A phenylalanine on one of the target's helices sat in the middle of this binding site, with greasy side chains around it and acidic ones toward the rim. The target was a lipid-binding serum glycoprotein C-terminal domain-containing protein from Petrolisthes, and its partner was a 68-residue minibinder. All structures and binding outcomes here were computed, not measured.

Target sequence: MVGVLQAAPPHQPRLHPQPRVNLTNTVNDALKDFLSTVEDPFPFKHRLTLVVGEPGGTFDLLLTMDNTTLAGIQDLRVTNAEGFPVSKDITVTINAPILTLQTPAYFINGSMVNHLEIEGEGPATLILENLDLILTGVVSDFTPSPLTMQLSEVALDLELWQWTVTFENMMPGTDLGTVFNEFFSMCGPELMDMWEIKINNEDKLLNFINGLLPQ

Starting binder sequence: MKKRRRRKWYLVLIDKSSNKFYALSRDLEVKEIEFSNQEELLAYAAEVKEELKKKDVPVFVVEFPKKN

Computed backbone of the complex, before any changes:
């Protein structure tokens, strides 16, 4: 809309666009500064544990991964970042062209439908292709000189286009491992949605982001 | 950006030991059907697979136990 910048009465249908500030280069520089302090591949110090489902449920699965690394972090880039001074909103989109999670020692055990026993152990690789991390937040504290910024709210939206999982020795002694690897690769977007919900329900994301911002 | 609409898929589990058919949908809902014998189970499973193929719906099929 091109037009009039005006404080409008509440019931007018005509809205003027909120001013916006392009922050893409600024946020990307901050991202690259942060990434210079992060190993790539990043080594997880502890065993990663994922519980899927509940005891006696449709899924009752425990997955662990030891000595796990995450590669591709250095290729993260900000593709869009915008600030909205009136609403105090900020939006940042970070693209990961390819992320590779690799472990020499996964372990999965449990059951599906209370009947089909699931098991496997060995090397595993998870490749995430073209992952978009869309961060939205509300600025609560800002100074321009020296630059400082804090957020009062943050939400993450994960958009995954494709991922591929390869669990070696899945369902050993059977042909089922291939089917399960294909199945798990098909349901990547659903798993990403589950992680998105979990991340957004925890306050750790806000604290992490605020720790990265200029203080 | 809005998320893209997700394609339907099914995981079908064919338990030959108990003559049960399980279908897990993308919504994580499970349908369970018990049959009197393996012949009826496999016939139903084949019918479901053919129907889903006609609709271009991905289906992943696991039959267990594996043959002797």
């Amino acid at each position: 809309m091109v037009g009039v910048l005006q404080a409008a009465p509440p019931h007018q249908p005509r809205l003027h666009p909120q001013p916006r500030v392009n922050l893409t280069n600024t946020v990307n520089d901050a991202l690259k500064d942060f990434l210079s302090t992060v190993e790539d591949p990043f080594p997880f110090k502890h065993r990663l544990t994922l519980v899927v489902g509940e005891p006696g449920g449709t899924f009752d699965l425990l997955l662990t991964m030891d000595n796990t690394t995450l590669a591709g972090i250095q290729d993260l880039r900000v593709t869009n970042a915008e600030g909205f001074p009136v609403s105090k909103d900020i939006t940042v989109t970070i693209n990961a062209p390819i992320l590779t999670l690799q472990t020499p020692a996964y372990f999965i055990n449990g059951s599906m439908v209370n009947h089909l026993e699931i098991e496997g152990e060995g090397p595993a690789t998870l490749i995430l292709e073209n992952l978009d991390l869309i961060l939205t937040g509300v600025v609560s504290d800002f100074t321009p000189s020296p630059l400082t910024m804090q957020l009062s709210e943050v939400a993450l939206d994960l958009e995954l286009w494709q991922w591929t999982v390869t669990f070696e020795n899945m369902m050993p002694g059977t042909d089922l491992g291939t089917v399960f690897n294909e199945f798990f690769s098909m349901c990547g977007p659903e798993l990403m949605d589950m992680w998105e919900i979990k991340i957004n329900n925890e306050d750790k994301l806000l604290n992490f982001i605020n720790g990265l911002l200029p203080q | 950006m809005k998320k893209r609409r997700r394609r339907k898929w099914y995981l079908v589990l064919i338990d030959k030991s108990s003559n049960k058919f399980y279908a897990l949908s993308r919504d994580l809902e499970v349908k369970e059907i018990e049959f009197s014998n393996q012949e009826e189970l496999l016939a139903y499973a084949a019918e479901v697979k053919e129907e889903l193929k006609k609709k271009d719906v991905p289906v992943f099929v696991v039959e267990f136990p594996k043959k002797n």

The binder laid its strands across that phenylalanine, F183, and a neighboring target patch formed by F59, M112, V113, H115 and L116. A script chose the mutations, and each variant was built from the running best and compared with it.

The first variant was D15Y+V62Y. D15, on the binder's first strand, had hydrogen-bonded to target H115, while V62, on the fourth, had nestled against target L176, V179 and F180. Computed binding went down. No reliable pose emerged, so it is only a guess that tyrosine was too bulky at one or both sites.

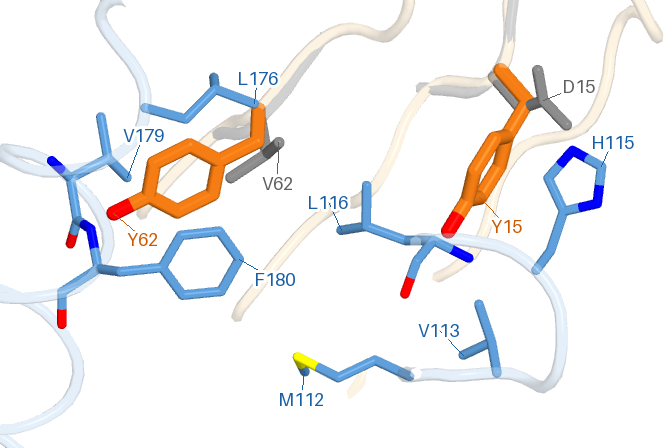
D15Y+V62Y laid onto the earlier pose near target H115, L176, V179 and F180, with old side chains gray, new ones orange and target residues blue. The close-ups each come from a single predicted structure, whose polar contacts are dashed; the text follows the consensus of the predictions, so the two can differ.

V12L+V61L enlarged two strand valines. V12 had made no lasting target contact, and V61 had only grazed target V179. Predicted binding was about the same, and the starting design stayed. The leucines were just as uninvolved, which probably explains the tolerance, although binder V30 lost its contact with target V113.

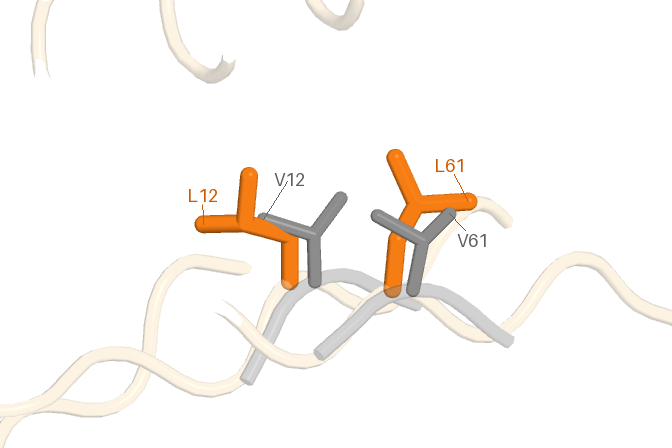
V12L+V61L, with no target residue near enough to draw.

S18G+V61L paired the same peripheral valine mutation with a change at S18, a loop residue without a stable target contact. This variant was inferior by the score and could not be placed with confidence. Since V61L had just been tolerated, suspicion fell on the glycine, which may have loosened the loop.

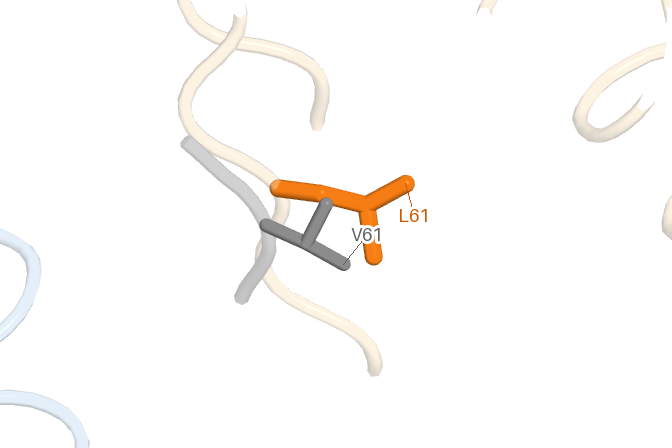
V61L, with no target residue within drawing range.

In L11V+E63A, the first-strand leucine had rested on target M112 and F183, and the glutamate had brushed target L176. The variant was predicted to bind worse. Its pose was uncertain, but the shorter valine may have failed to reach the hydrophobic center of the site.

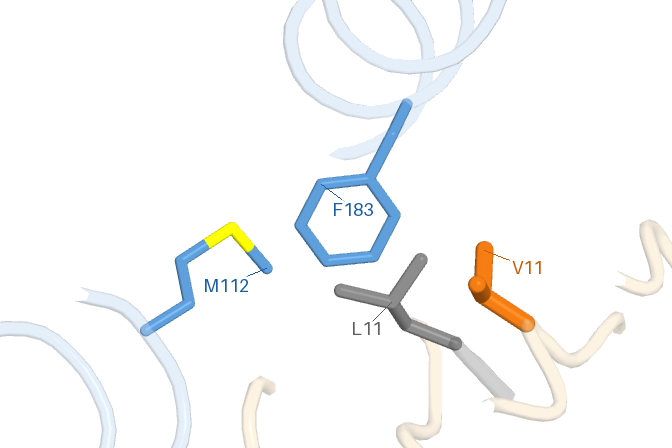
L11V beside target M112 and F183.

Y22D+V62T changed the second-strand tyrosine that lay on target V113 and the valine facing target L176, V179 and F180. Computed binding fell, again without a dependable pose. Threonine is about valine's size but carries a hydroxyl, and aspartate is charged, so either could have been costly to bury against these greasy surfaces.

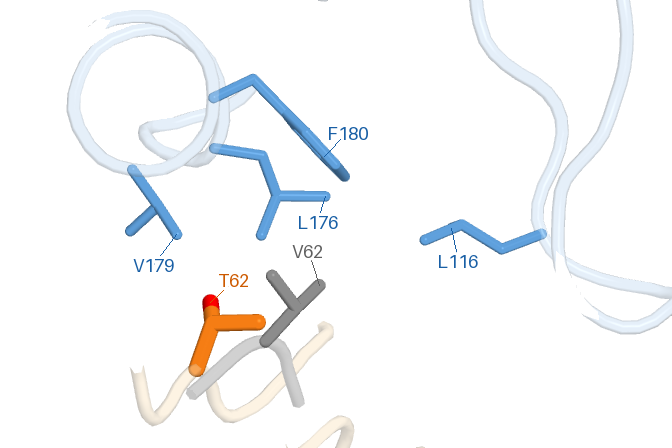
V62T among target L116, L176, V179 and F180.

Next came L28F+K66S. L28, on the third strand, had touched target F59, and the loop residue K66 had leaned on target L176. The variant was predicted to bind better and became the running best. F28 kept target F59 and also reached E190 and M194, while S66 settled against target T174. The larger ring plausibly bridged the target's strand and helix, though either mutation could have supplied the gain.

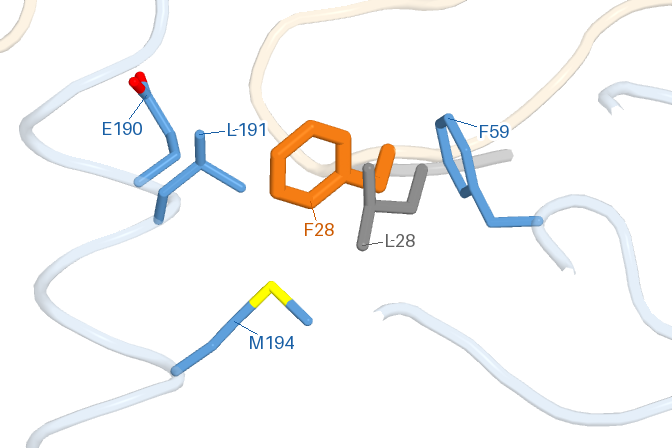
L28F with target F59, E190, L191 and M194.

K2Y+Y22M replaced a lysine near the binder's N terminus that had skimmed target D157 and E159, along with the tyrosine on target V113. Computed binding held roughly level, and neither mutation was kept. Y2 found no steady partner and M22 lay against target H115, perhaps trading one modest contact for another. At target T58, binder F28 gained a backbone hydrogen bond while binder V30 lost its packing.

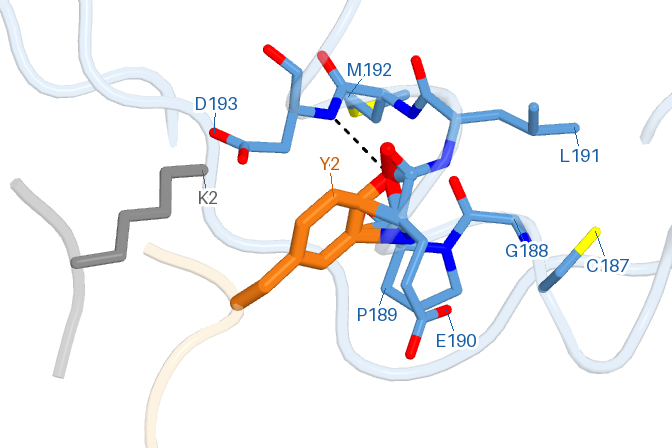
K2Y, with the old binder laid onto the new pose, near target C187 through D193.

I14V+L24I altered two strand residues: I14 had no regular target contact, and L24 had touched target F59. The result was superior by the score, and both mutations were carried forward. I24 now met target T58, F59 and V113, suggesting that a side chain branched nearer the backbone fitted this corner well, although an indirect effect of V14, still out of contact, was possible. Binder D15 and S66 also picked up hydrogen bonds to target H115 and D175, respectively, and binder V62 regained target V179.

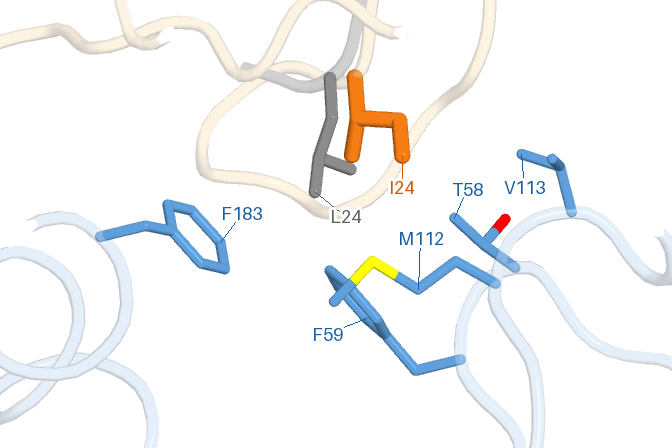
L24I with target T58, F59, M112, V113 and F183.

In S18D+Y22I, the serine had by now been lightly touching target H115, and the tyrosine had remained on target V113. Computed binding went down. D18 stayed marginal and I22 reached both target residues, but binder L13 lost target V113 and binder I24 lost target F59. The new side chains may have unsettled their neighbors' packing.

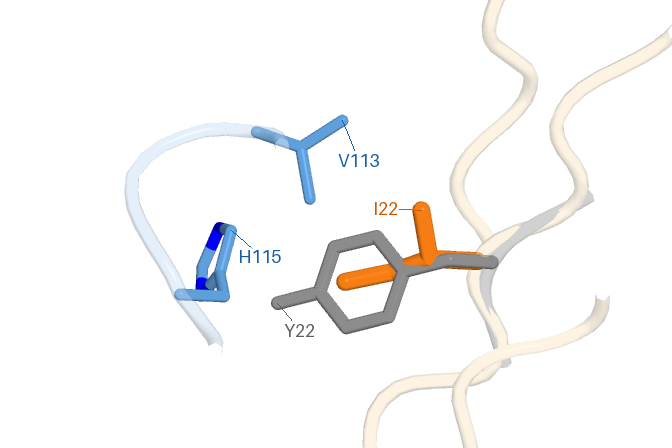
Y22I beside target V113 and H115.

K2L+L11K exchanged a charge and a hydrophobe. In the running best, K2 formed a salt bridge with target D157, and L11 sat on target M112 and F183. The variant was predicted to bind far worse. The pose shifted, L2 scarcely reached target D157, and K11 left target M112, pairing with E190 and hydrogen-bonding to the M186 backbone. Binder W9 also lost target F183 and C187. The new polar bonds apparently could not repay the disruption of the hydrophobic center.

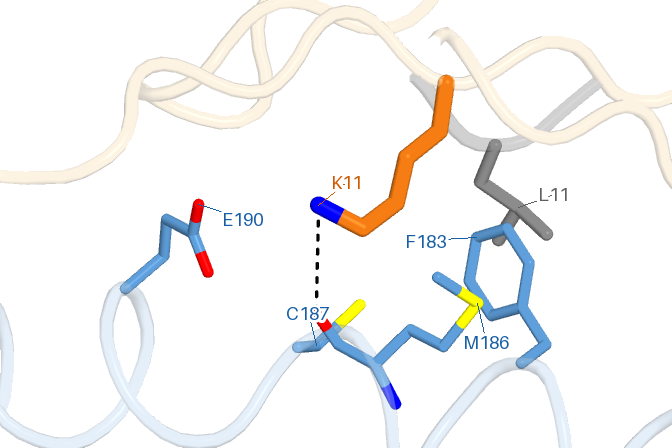
L11K, with the old binder laid onto the new pose, near target F183, M186, C187 and E190.

L11G+F64I removed the side chain on target M112 and F183 and replaced a fourth-strand ring that had covered target H115 and L116. Computed binding dropped steeply. G11 made no lasting contact, I64 held only target L116, and binder L13, P58 and V62 each lost some packing. Both mutations probably left gaps, which extra contacts from binder F28 did not offset.

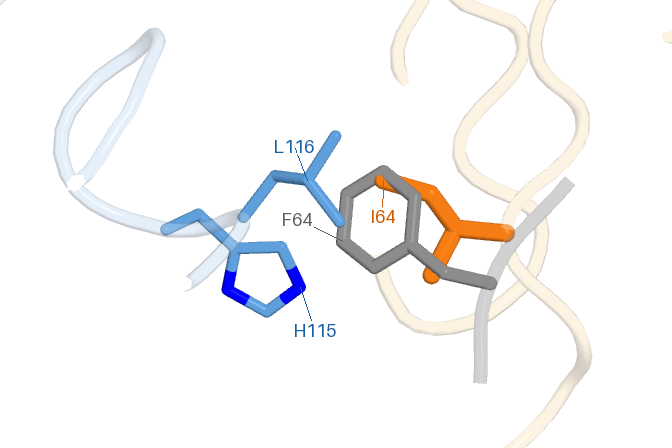
F64I next to target H115 and L116.

L11F+V62P put a ring in place of the leucine on target M112 and F183, and a proline in place of the valine on target L176, V179 and F180. By the score, this was far inferior. F11 kept its partners and added target F180, but P62 only grazed the helix. Proline lacks the backbone NH used in strand pairing, making it the likelier culprit, though crowding by F11 could not be excluded.

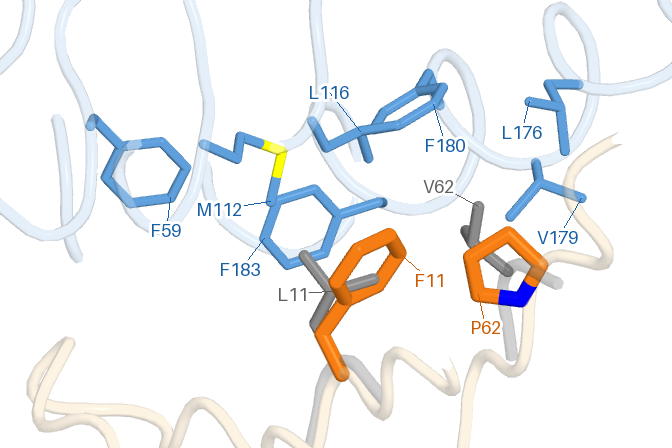
L11F+V62P with target M112, L176, V179, F180 and F183.

K2A+F60H changed the lysine paired with target D157 and the fourth-strand phenylalanine spread over target V179, E182, F183 and M186. Predicted binding was much worse. A2 lost contact, and H60 gained a hydrogen bond to target E182 but gave up F183. The smaller, more polar ring was probably a poor cover for this helix face, and the missing salt bridge may have added to the cost.

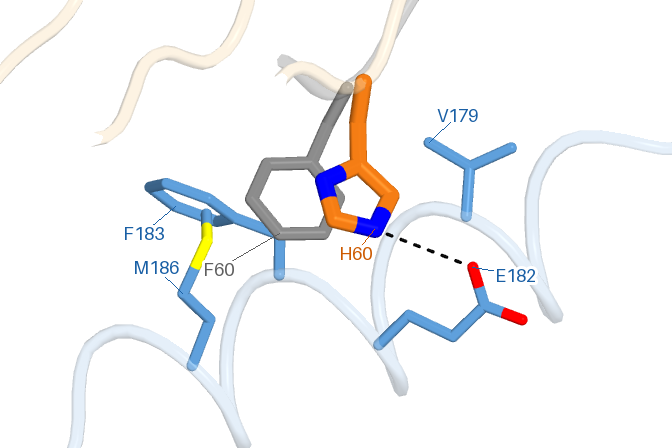
F60H against target V179, E182, F183 and M186.

L41A+V61L combined a binder helix position that had no steady target contact with the valine at the edge of target V179. Computed binding hardly moved, and the running best was retained. A41 and L61 remained similarly peripheral. Binder D15 lost its hydrogen bond to target H115 while binder F28 gained packing on target M194, changes that may have balanced out.

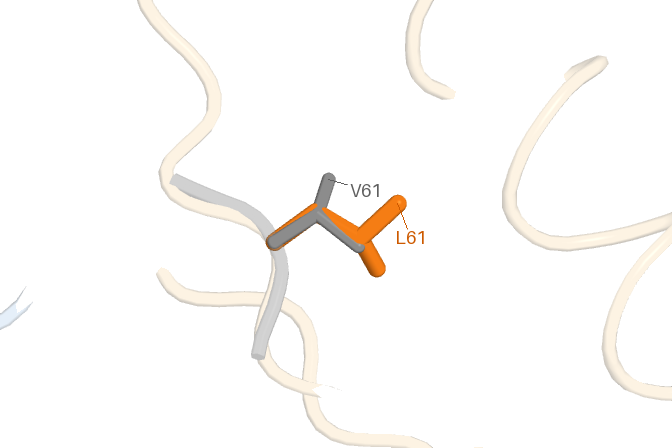
V61L, with no target residue close enough to show.

Y22H+R26M replaced the tyrosine on target V113 and a loop arginine lying against target E190. The variant was inferior by the score. Both new residues kept those partners, but the binder's hydrogen bonds to target H115 and D175 disappeared. Histidine may have suited the greasy valine less well, and methionine removed a positive charge beside an acidic residue.

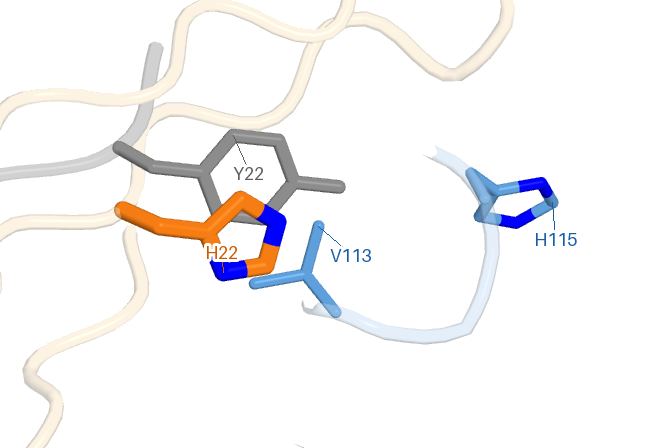
Y22H near target V113 and H115.

In R6E+I24V, the loop arginine had rested on target P189 and formed a salt bridge with D193, while the isoleucine had spanned target T58, F59 and V113. Computed binding declined. Neither replacement held a steady contact, although binder R4 took over target D193. Glutamate was likely repelled by the acidic rim, and valine seemed too short for its corner.

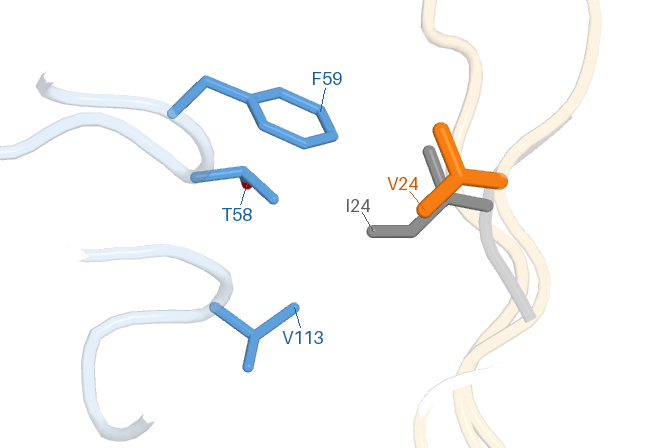
I24V with target T58, F59 and V113.

R6M+P58N changed the same arginine on target P189 and D193, plus a binder loop proline that had touched target M186. It was predicted to bind worse. N58 still met target M186, whereas M6 had no stable partner. Together with R6E, this suggested that positive charge mattered at binder position 6, though neither mutation was tested alone.

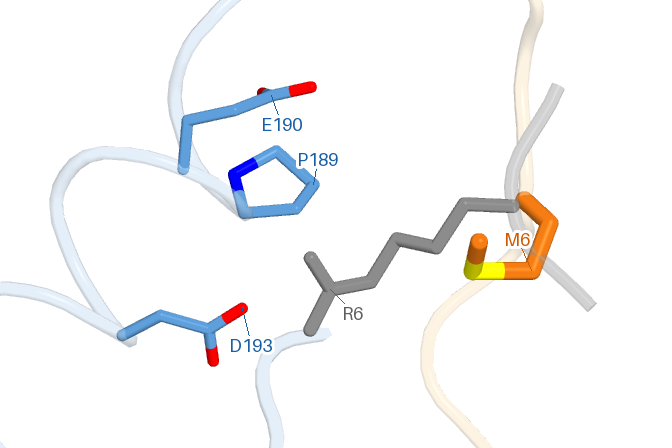
R6M near target P189, E190 and D193.

Y22F+S25N removed the hydroxyl from the tyrosine on target V113 and changed a second-strand serine with no lasting target contact. Computed binding went up, making this the running best. F22 lay on both target V113 and H115, N25 stayed out of contact, and binder L13 gained target M112. A nonpolar ring may have fitted this patch best, but similar contacts had appeared in inferior variants, so they did not fully explain the gain, and N25 may have contributed.

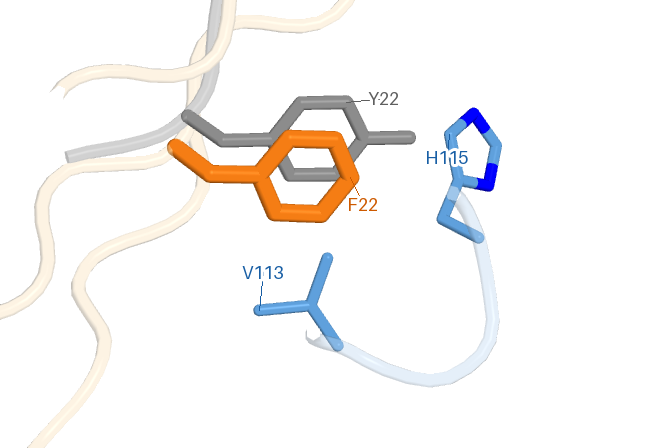
Y22F beside target V113 and H115.

That variant was the overall best. It carried I14V+Y22F+L24I+S25N+L28F+K66S, had a confidently modelled interface, and was predicted to bind far better than the starting design.

Final binder sequence: MKKRRRRKWYLVLVDKSSNKFFAINRDFEVKEIEFSNQEELLAYAAEVKEELKKKDVPVFVVEFPSKN

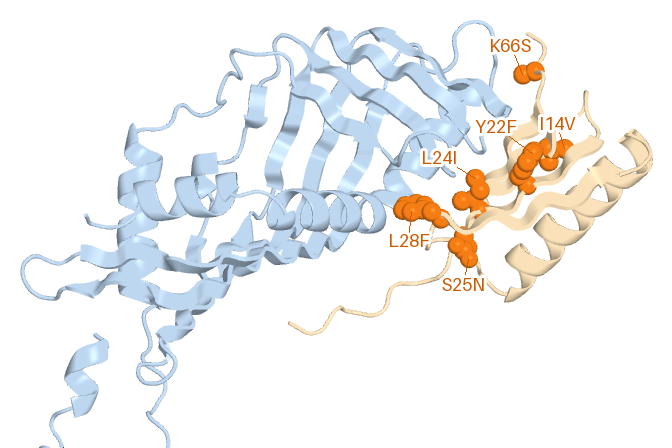
The whole final complex, with the target pale blue, the binder pale orange and side chains that differ from the start as orange spheres.

The predictions favored a binder that kept a close-fitting hydrophobic cover over target F183. Binder W9, L11 and F60 surrounded that ring, V62 met target L176, V179 and F180, and L13 and F64 covered the stretch from target M112 to L116. The gains came in variants that extended the packing beside this center: phenylalanine at binder position 28 between target F59 and M194, isoleucine at 24 against target T58, F59 and V113, and phenylalanine at 22 over target V113 and H115. Because mutations came in pairs, these individual preferences remained inferences.

Around the rim, the favored design offered complementary polar groups: binder K3 and R6 toward the acidic area around target D193, D15 toward target H115, and S66 toward target D175. The predictions argued against shrinking or charging binder position 11, putting a polar ring at 60, placing tyrosine, threonine or proline at 62, trimming 24 or 64, and removing the positive charge at 6. New polar bonds did not rescue computed binding in variants that gave up packing on target F183.